How do you get a grip on a surface crowded with charges of both signs? At this site, loops rich in glutamate run beside strands that carry arginines, and the greasy footholds are mostly small: a valine, an alanine, some proline rings. A binder has to make up for the water it strips from those charges while finding enough nonpolar surface to cover.

The target is an MDMPI C-terminal domain-containing protein from Streptomyces, possibly just one domain of it: MHRYDAEAARGGTPSPIAPDFAVDGIDELLRGFHARSRSRLRSEEPRVLRVRAVDAGPDAVWTVRLSAEPPVTVRTAEGPAEAELSGPADRLYLALWNRTEVPRVTGDASLAALWRERAGI

The starting binder is a nanobody of 121 residues: QVQLVESGGGLVQAGGSLRLSCAASGFTFGIVAMRWYRQAPGKEREWVAAIFVGDGATYYADSVKGRFTISRDNAKNTVYLQMNSLKPEDTAVYYCNVNAWINEENSERYWGQGTQVTVSA

The predicted pose of the binder on its target:
Amino acid sequence: MHRYDAEAARGGTPSPIAPDFAVDGIDELLRGFHARSRSRLRSEEPRVLRVRAVDAGPDAVWTVRLSAEPPVTVRTAEGPAEAELSGPADRLYLALWNRTEVPRVTGDASLAALWRERAGI
Amino acid sequence: QVQLVESGGGLVQAGGSLRLSCAASGFTFGIVAMRWYRQAPGKEREWVAAIFVGDGATYYADSVKGRFTISRDNAKNTVYLQMNSLKPEDTAVYYCNVNAWINEENSERYWGQGTQVTVSA
Repeated sequence: MHRYDAEAARGGTPSPIAPDFAVDGIDELLRGFHARSRSRLRSEEPRVLRVRAVDAGPDAVWTVRLSAEPPVTVRTAEGPAEAELSGPADRLYLALWNRTEVPRVTGDASLAALWRERAGI
Repeated sequence: QVQLVESGGGLVQAGGSLRLSCAASGFTFGIVAMRWYRQAPGKEREWVAAIFVGDGATYYADSVKGRFTISRDNAKNTVYLQMNSLKPEDTAVYYCNVNAWINEENSERYWGQGTQVTVSA
């Protein structure tokens, strides 16, 4: 579901995205697109990134394991993370599509930079 | 002031063992992950093993899996690399890398100066 991309492509101010649509969009991006071979998101060494939508309840959290293989993402807040990308679900969704800056980055900023460099769709 | 002190390198015959140590000190905030890398002459530096401090999870490059073991002494902030069944192709300078918090929001990576491991045929 990519309604926001169509609106942004027309150059207008995007409509607010309901948190549940934004969460579904984040999940589709992380567990769908980036789990496939077309994703350029790779890391020779294992890296662990957390993504958290702060306004969408405790289950709106993803742990992304990066490796030389396609990323594996699980909906969990458990375990370590080297960096966390977080914010309101609608803003986080846009940021993960590289449309805007990430609302909040904690941990190792180089991992957020890796996302920006490699996660282009 | 952050300090990483590597030790344990040396000359060993193929099939032998070595144990590398990296003592980390000077961190005001916690350590996220500790890693070993190596660089053979004329080659790029490559990742070897990682341990995440939060849950103790360990990871290995395919070339060393089953032969090398990374471990950590929490009381000493020291990471070890036990290297068994050494091969001539394991010859390299081995580097310790520590990812640590520098404040409540940011972390950085620190590198040791390296320790030479030479495996003779």

Numbering runs sequentially along each chain, without an antibody scheme. Every structure and binding effect here is inferred by computation, and none has been observed at the bench.

In the starting model, the binder's Arg35 and Arg109 both form salt bridges with the target's Glu45 and Glu82. Framework residues Tyr37 and Trp47 also meet Glu45, CDR2 covers the target's Pro46, Val48 and Pro80, and CDR3 runs along its Gly107. Each design is made from the best so far, the incumbent, and compared with it.

The binder is first changed by W101Y, in CDR3, and the prediction is no net effect on binding. Trp101 rests against the target's Gly107, whereas the smaller tyrosine only grazes Gly107 and Ala81. That suggests the indole contact is worth little in this pose. The starting design remains the incumbent.

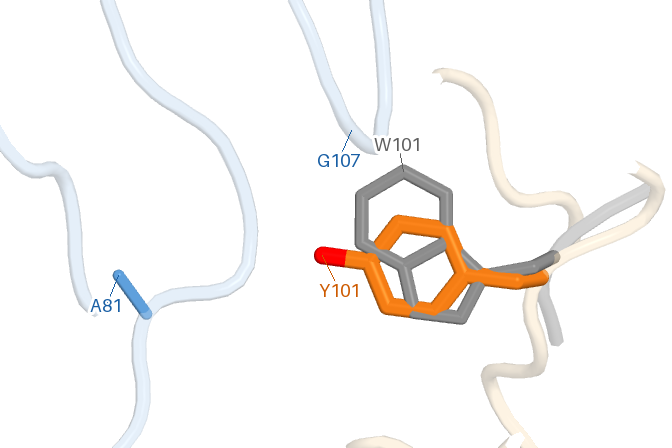
W101Y beside target Ala81 and Gly107, with the old side chain in gray, the new one in orange and target residues in blue. The close-ups each come from a single predicted structure, whose polar contacts are dashed; some don't hold up in repeat predictions, and the text doesn't count them.

If V32Y, S107Y and R109E are introduced together, the predicted verdict is severe impairment. In the incumbent, Val32 of CDR1 touches the target's Glu82. In CDR3, Ser107 hydrogen-bonds to the backbone of target Gly107 and Asp108, and Arg109 pairs with Glu45, Glu82 and Asp108. The mutant cannot be placed reliably, so it has no new contacts to read. A glutamate facing those acids is an obvious suspect, but either bulky tyrosine could share the blame. All three are dropped.

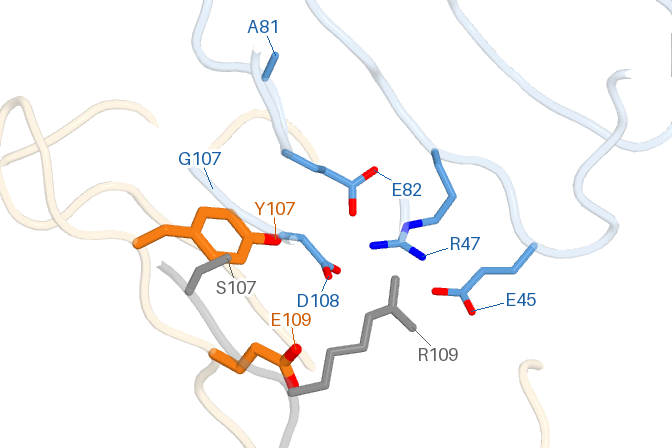
S107Y and R109E, with target Glu45, Arg47, Glu82, Gly107 and Asp108.

R35K, N99F and R109Y on the binder: predicted binding up against the incumbent. Lys35, in CDR1, keeps the arginine's salt bridge to target Glu45 and its hydrogen bond to the Pro46 backbone, but lets go of Glu82. In CDR3, Asn99 hardly reaches the target, while Phe99 lies against Ala81 and Glu82. Tyr109 trades salt bridges for hydrogen bonds to the target's Arg47, Glu82 and Asp108, removing a positive charge from beside Arg47.

Elsewhere, binder Tyr37, Ala50 and Tyr59 settle against Glu45, Pro46 and Ser67 respectively, while Val32 leaves Glu82 and CDR3 loosens its contact with Gly107. More buried surface and less charge crowding could explain the gain, though no one mutation can be credited. This becomes the incumbent.

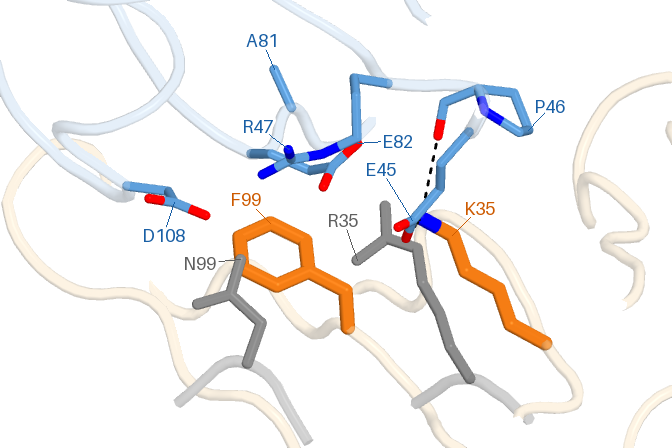
R35K and N99F, with target Glu45, Pro46, Arg47, Ala81 and Glu82.

The next mutation is F52Y, in CDR2, and what follows is weaker predicted binding. Phe52 now sits against the target's Pro46, Val48 and Arg65. Tyrosine keeps the first two and hydrogen-bonds to Glu82 and the Pro46 backbone, but loses Arg65. Those bonds may not repay the cost of taking a hydroxyl out of water and giving up the arginine contact. Phe52 stays.

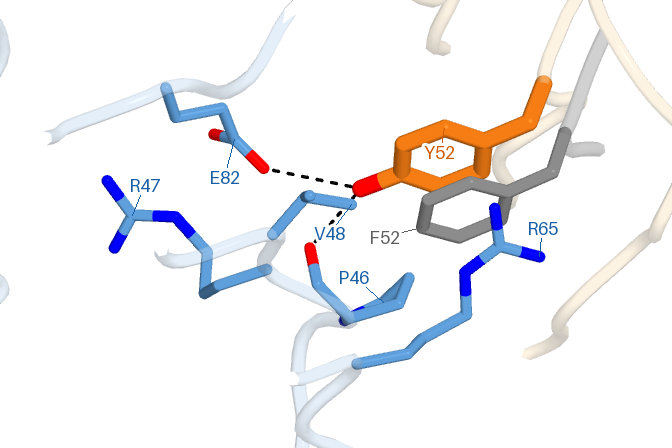
F52Y among target Pro46, Arg47, Val48, Arg65 and Glu82.

With I31L in CDR1, the computed verdict is improvement. Ile31 only brushes the target's Pro80, whereas leucine lies against Gly79. Glycine leaves its backbone exposed, and moving the side chain's branch outward may help it reach that flat surface in this design. Leu31 is carried forward.

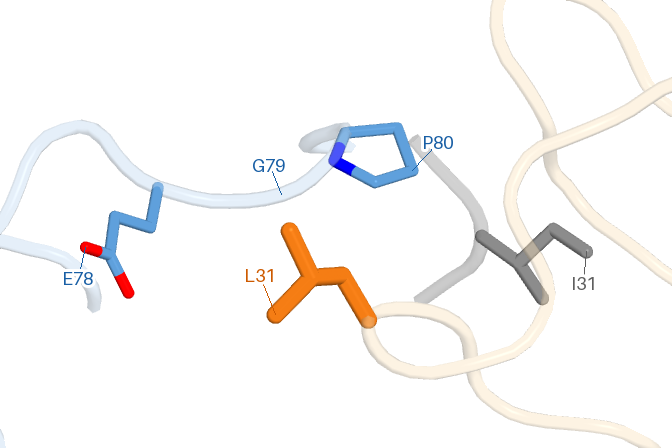
I31L near target Glu78, Gly79 and Pro80, with the old binder laid onto the new pose.

A57W in CDR2: modelled binding down. Ala57 is just within reach of the target's Arg65, and tryptophan makes only a glancing contact with Val72. The large ring apparently finds nowhere to bury itself, although such sparse contacts do not really explain the loss. Ala57 is kept.

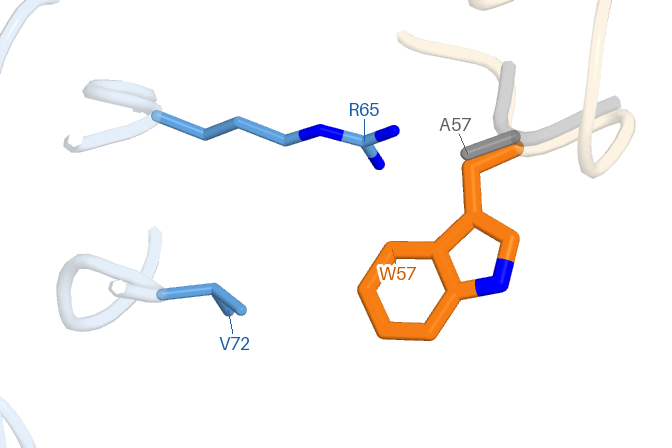
A57W with target Arg65 and Val72.

The binder is changed by L31M, with no net effect expected on binding. Methionine keeps leucine's contact with target Gly79 and extends to Glu78. Extra reach along this loop seems to buy little, so the incumbent keeps Leu31.

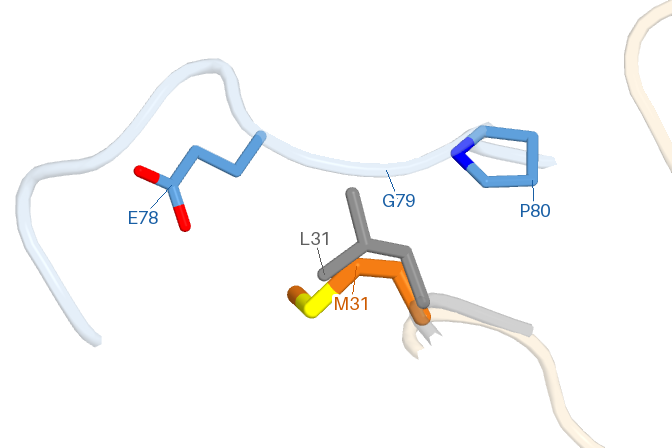
L31M alongside target Glu78, Gly79 and Pro80.

Introduce F99V, and the prediction is a large impairment. In the incumbent, Phe99 spans the target's Pro80, Ala81 and Glu82, but valine reaches only Glu82. Binder Leu31 also comes off Gly79, and a new salt bridge from Lys35 to Glu82 does not rescue the design. Being hydrophobic is evidently not enough here: the position seems to need a ring's length and broad face. Phe99 stays.

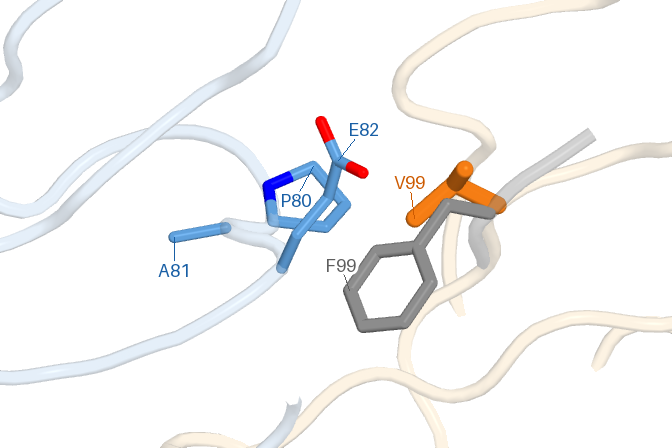
F99V against target Pro80, Ala81 and Glu82.

K35L on the binder: predicted binding sharply down. Lys35 lies along the target's Glu45, pairs with its carboxylate and donates a hydrogen bond to the Pro46 backbone. Leucine can supply neither polar interaction, and the model no longer settles on a trustworthy complex. The lysine's charge does sit near target Arg47, but that looks like a price worth paying, and Lys35 is retained.

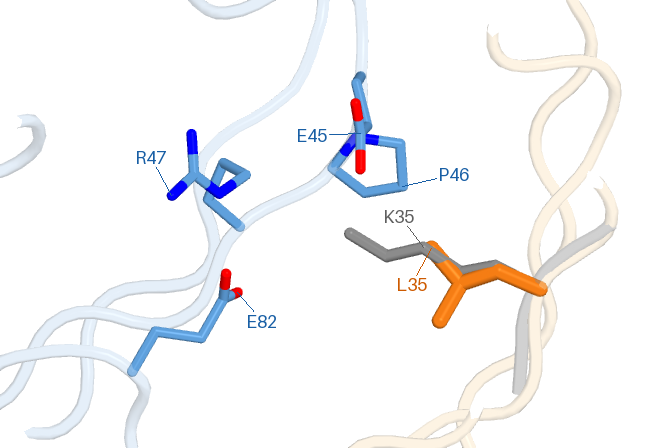
K35L near target Glu45, Pro46, Arg47 and Glu82, with the variant laid onto the earlier design's pose.

The mutation F52E brings a steep fall in predicted binding. Glutamate forms a salt bridge with target Arg65 but abandons the ring's snug fit against Pro46, Val48 and that arginine. Meanwhile binder Asp55 loses its own bridge to Arg65, and Leu31 leaves Gly79. The binder gains contacts from Asp62 to target Glu44 and from Tyr109 to Asp108, yet it has in effect swapped one ion pair for another and uncovered a nonpolar patch, which probably explains the result. The incumbent stands.

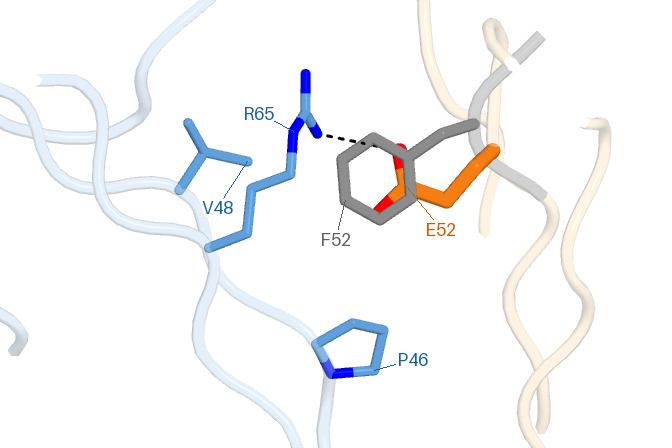
F52E with target Pro46, Val48 and Arg65.

If F99Y is introduced, the computed verdict is essentially no change. Tyrosine covers target Pro80, Ala81 and Glu82 just as phenylalanine does, and adds hydrogen bonds to the backbone of the latter two. The ring appears to do the work, with the new bonds perhaps only replacing ones to water. Phe99 remains.

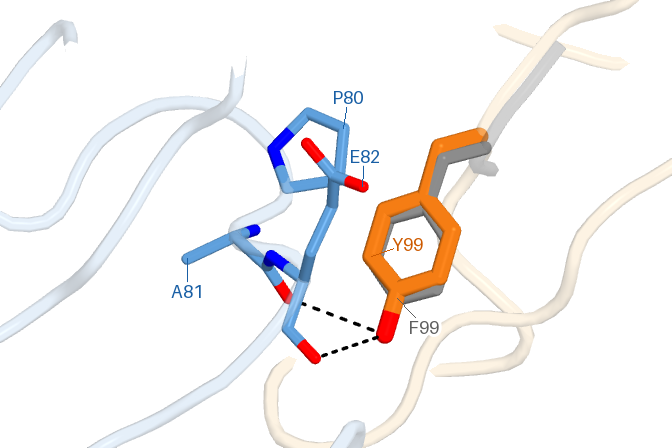
F99Y against target Pro80, Ala81 and Glu82.

Y59N in CDR2: expected binding down. Tyr59 stretches across the target's Pro46, Arg65 and Ser67, while asparagine retains only Pro46. Binder Lys35 also loses its close fit along Glu45. A short amide probably cannot cover enough of this surface, and Tyr59 is kept.

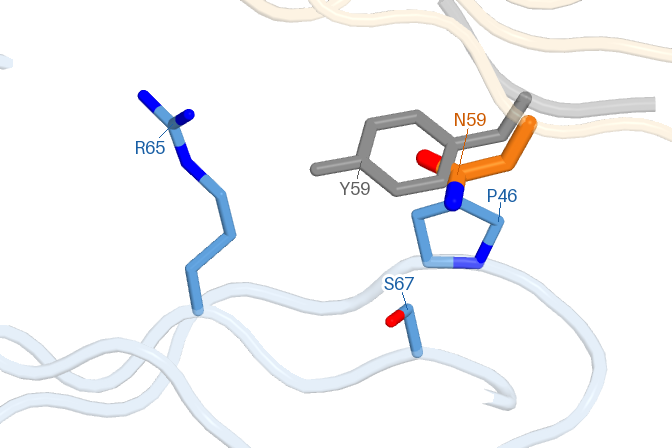
Y59N with target Pro46, Arg65 and Ser67.

The binder is changed by W101R, and what follows in the prediction is enhancement. In the incumbent, Trp101 leans on the target's Gly79 and Pro80. Arginine instead hydrogen-bonds to the Gly79 backbone, although this brings its charge near target Arg50. A flexible chain may fit along this loop more easily than a rigid indole, but the contacts alone do not make the gain obvious. This design takes over as the incumbent.

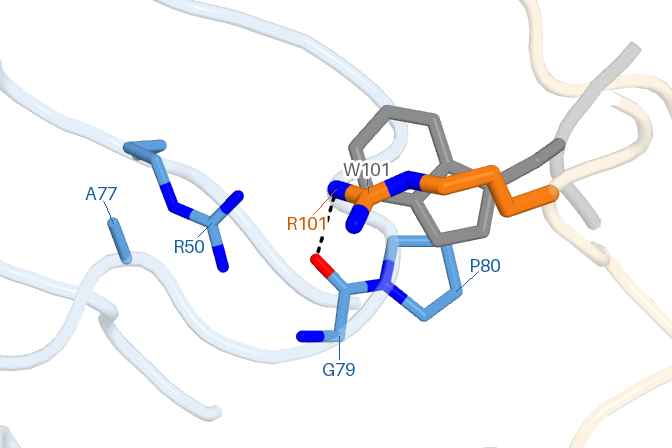
W101R near target Arg50, Ala77, Gly79 and Pro80.

With L31T, the predicted verdict is no change. Threonine touches target Gly79 as leucine does, despite being smaller and more polar. That contact does not seem to demand a large hydrophobe, and Leu31 stays.

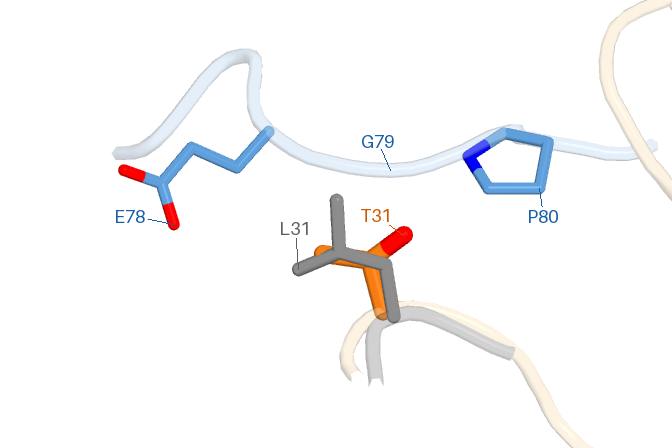
L31T alongside target Glu78, Gly79 and Pro80.

L31I on the binder: modelled binding flat. Isoleucine now keeps the contact with target Gly79 and adds Glu78 and Pro80. This undoes a mutation that helped earlier, but residue 101, which meets the same loop, has since become arginine. Leucine's advantage may therefore depend on its surroundings, or be less firm than it looked. The incumbent is unchanged.

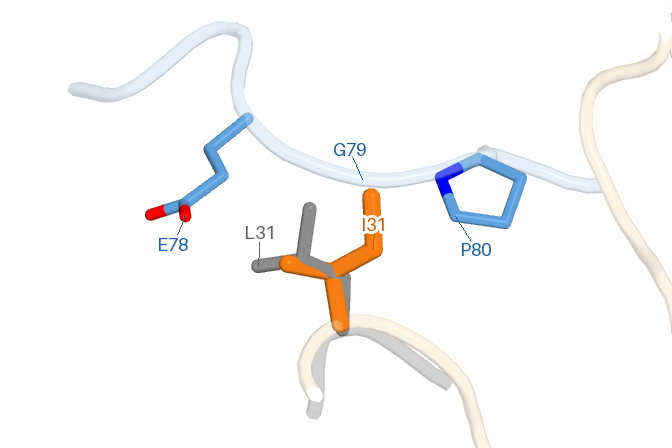
L31I alongside target Glu78, Gly79 and Pro80.

CDR2 is changed by F52W, D55S and Y59M together, and a heavy loss of binding is predicted. Trp52 still meets target Val48 and Arg65 but loses Pro46. Ser55 has no lasting contact where aspartate paired with Arg65, and Met59 holds Pro46 without tyrosine's reach to Arg65 and Ser67. Binder Lys35 also shifts toward Pro46 and loses its salt bridge to Glu45. The damage seems to spread beyond CDR2 and cannot be assigned to one mutation. None is kept.

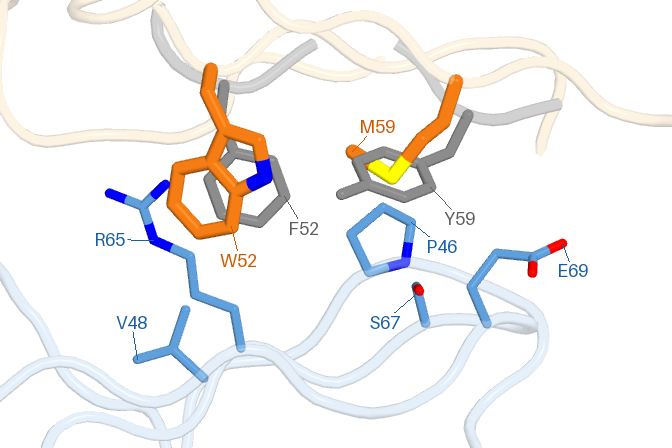
F52W and Y59M, with target Pro46, Val48, Arg65, Ser67 and Glu69.

If R101M is introduced, the verdict for predicted binding is no change. Methionine gives up the hydrogen bond to target Gly79, avoids the like charge of Arg50, and lies against Gly79 and Pro80. Those effects may roughly cancel, which suggests that a long, flexible chain matters more here than positive charge. Arg101 stays.

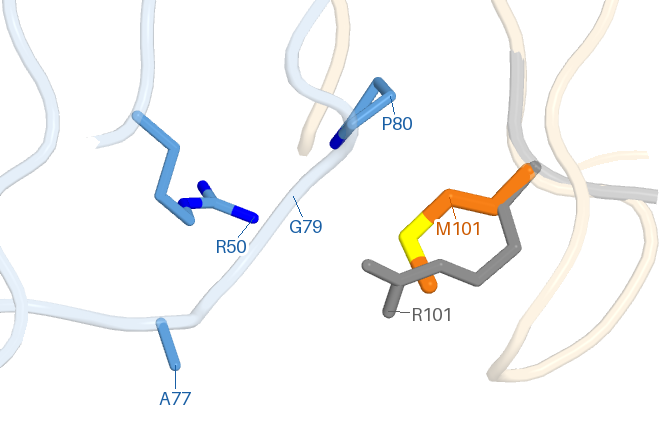
R101M near target Arg50, Ala77, Gly79 and Pro80.

The best design overall carries I31L, R35K, N99F, W101R and R109Y. It is predicted to bind far better than the start, with a confidently modelled interface: QVQLVESGGGLVQAGGSLRLSCAASGFTFGLVAMKWYRQAPGKEREWVAAIFVGDGATYYADSVKGRFTISRDNAKNTVYLQMNSLKPEDTAVYYCNVFARINEENSEYYWGQGTQVTVSA

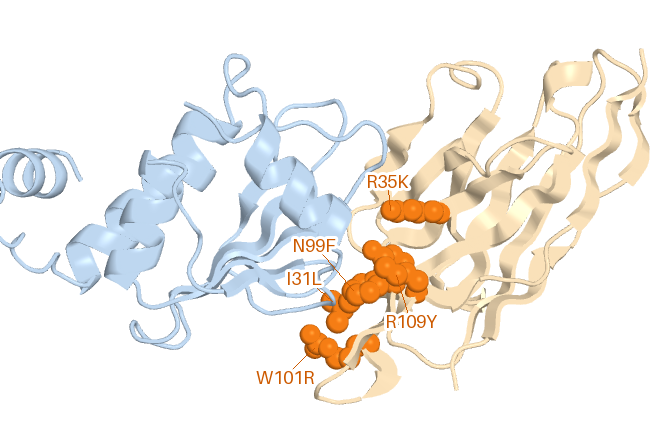
The final complex, with the target in pale blue, the binder in pale orange and side chains that differ from the start as orange spheres.

So what does this target want? At its Glu45 and Pro46, the predictions favor a positive hydrogen-bond donor at binder position 35, flanked by Tyr37 and Trp47. Over its Pro46, Val48, Arg65 and Ser67, they favor Phe52 and Tyr59, with Asp55 alongside to pair with Arg65. Its stretch from Pro80 to Glu82 calls for an aromatic ring at 99, either phenylalanine or tyrosine. Tyr109 suits the mixed charges of Arg47, Glu82 and Asp108, although its contribution is never isolated.

There is more freedom around the target's Gly79. Arginine and methionine do about equally well at binder position 101, and position 31 tolerates several uncharged side chains, with leucine's edge depending on context. The predictions argue against putting leucine in place of the charge at 35, shrinking the rings at 59 or 99, adding bulk at 57, or making 52 more polar. A new hydrogen bond or salt bridge is not expected to pay here if it displaces a ring that already fits.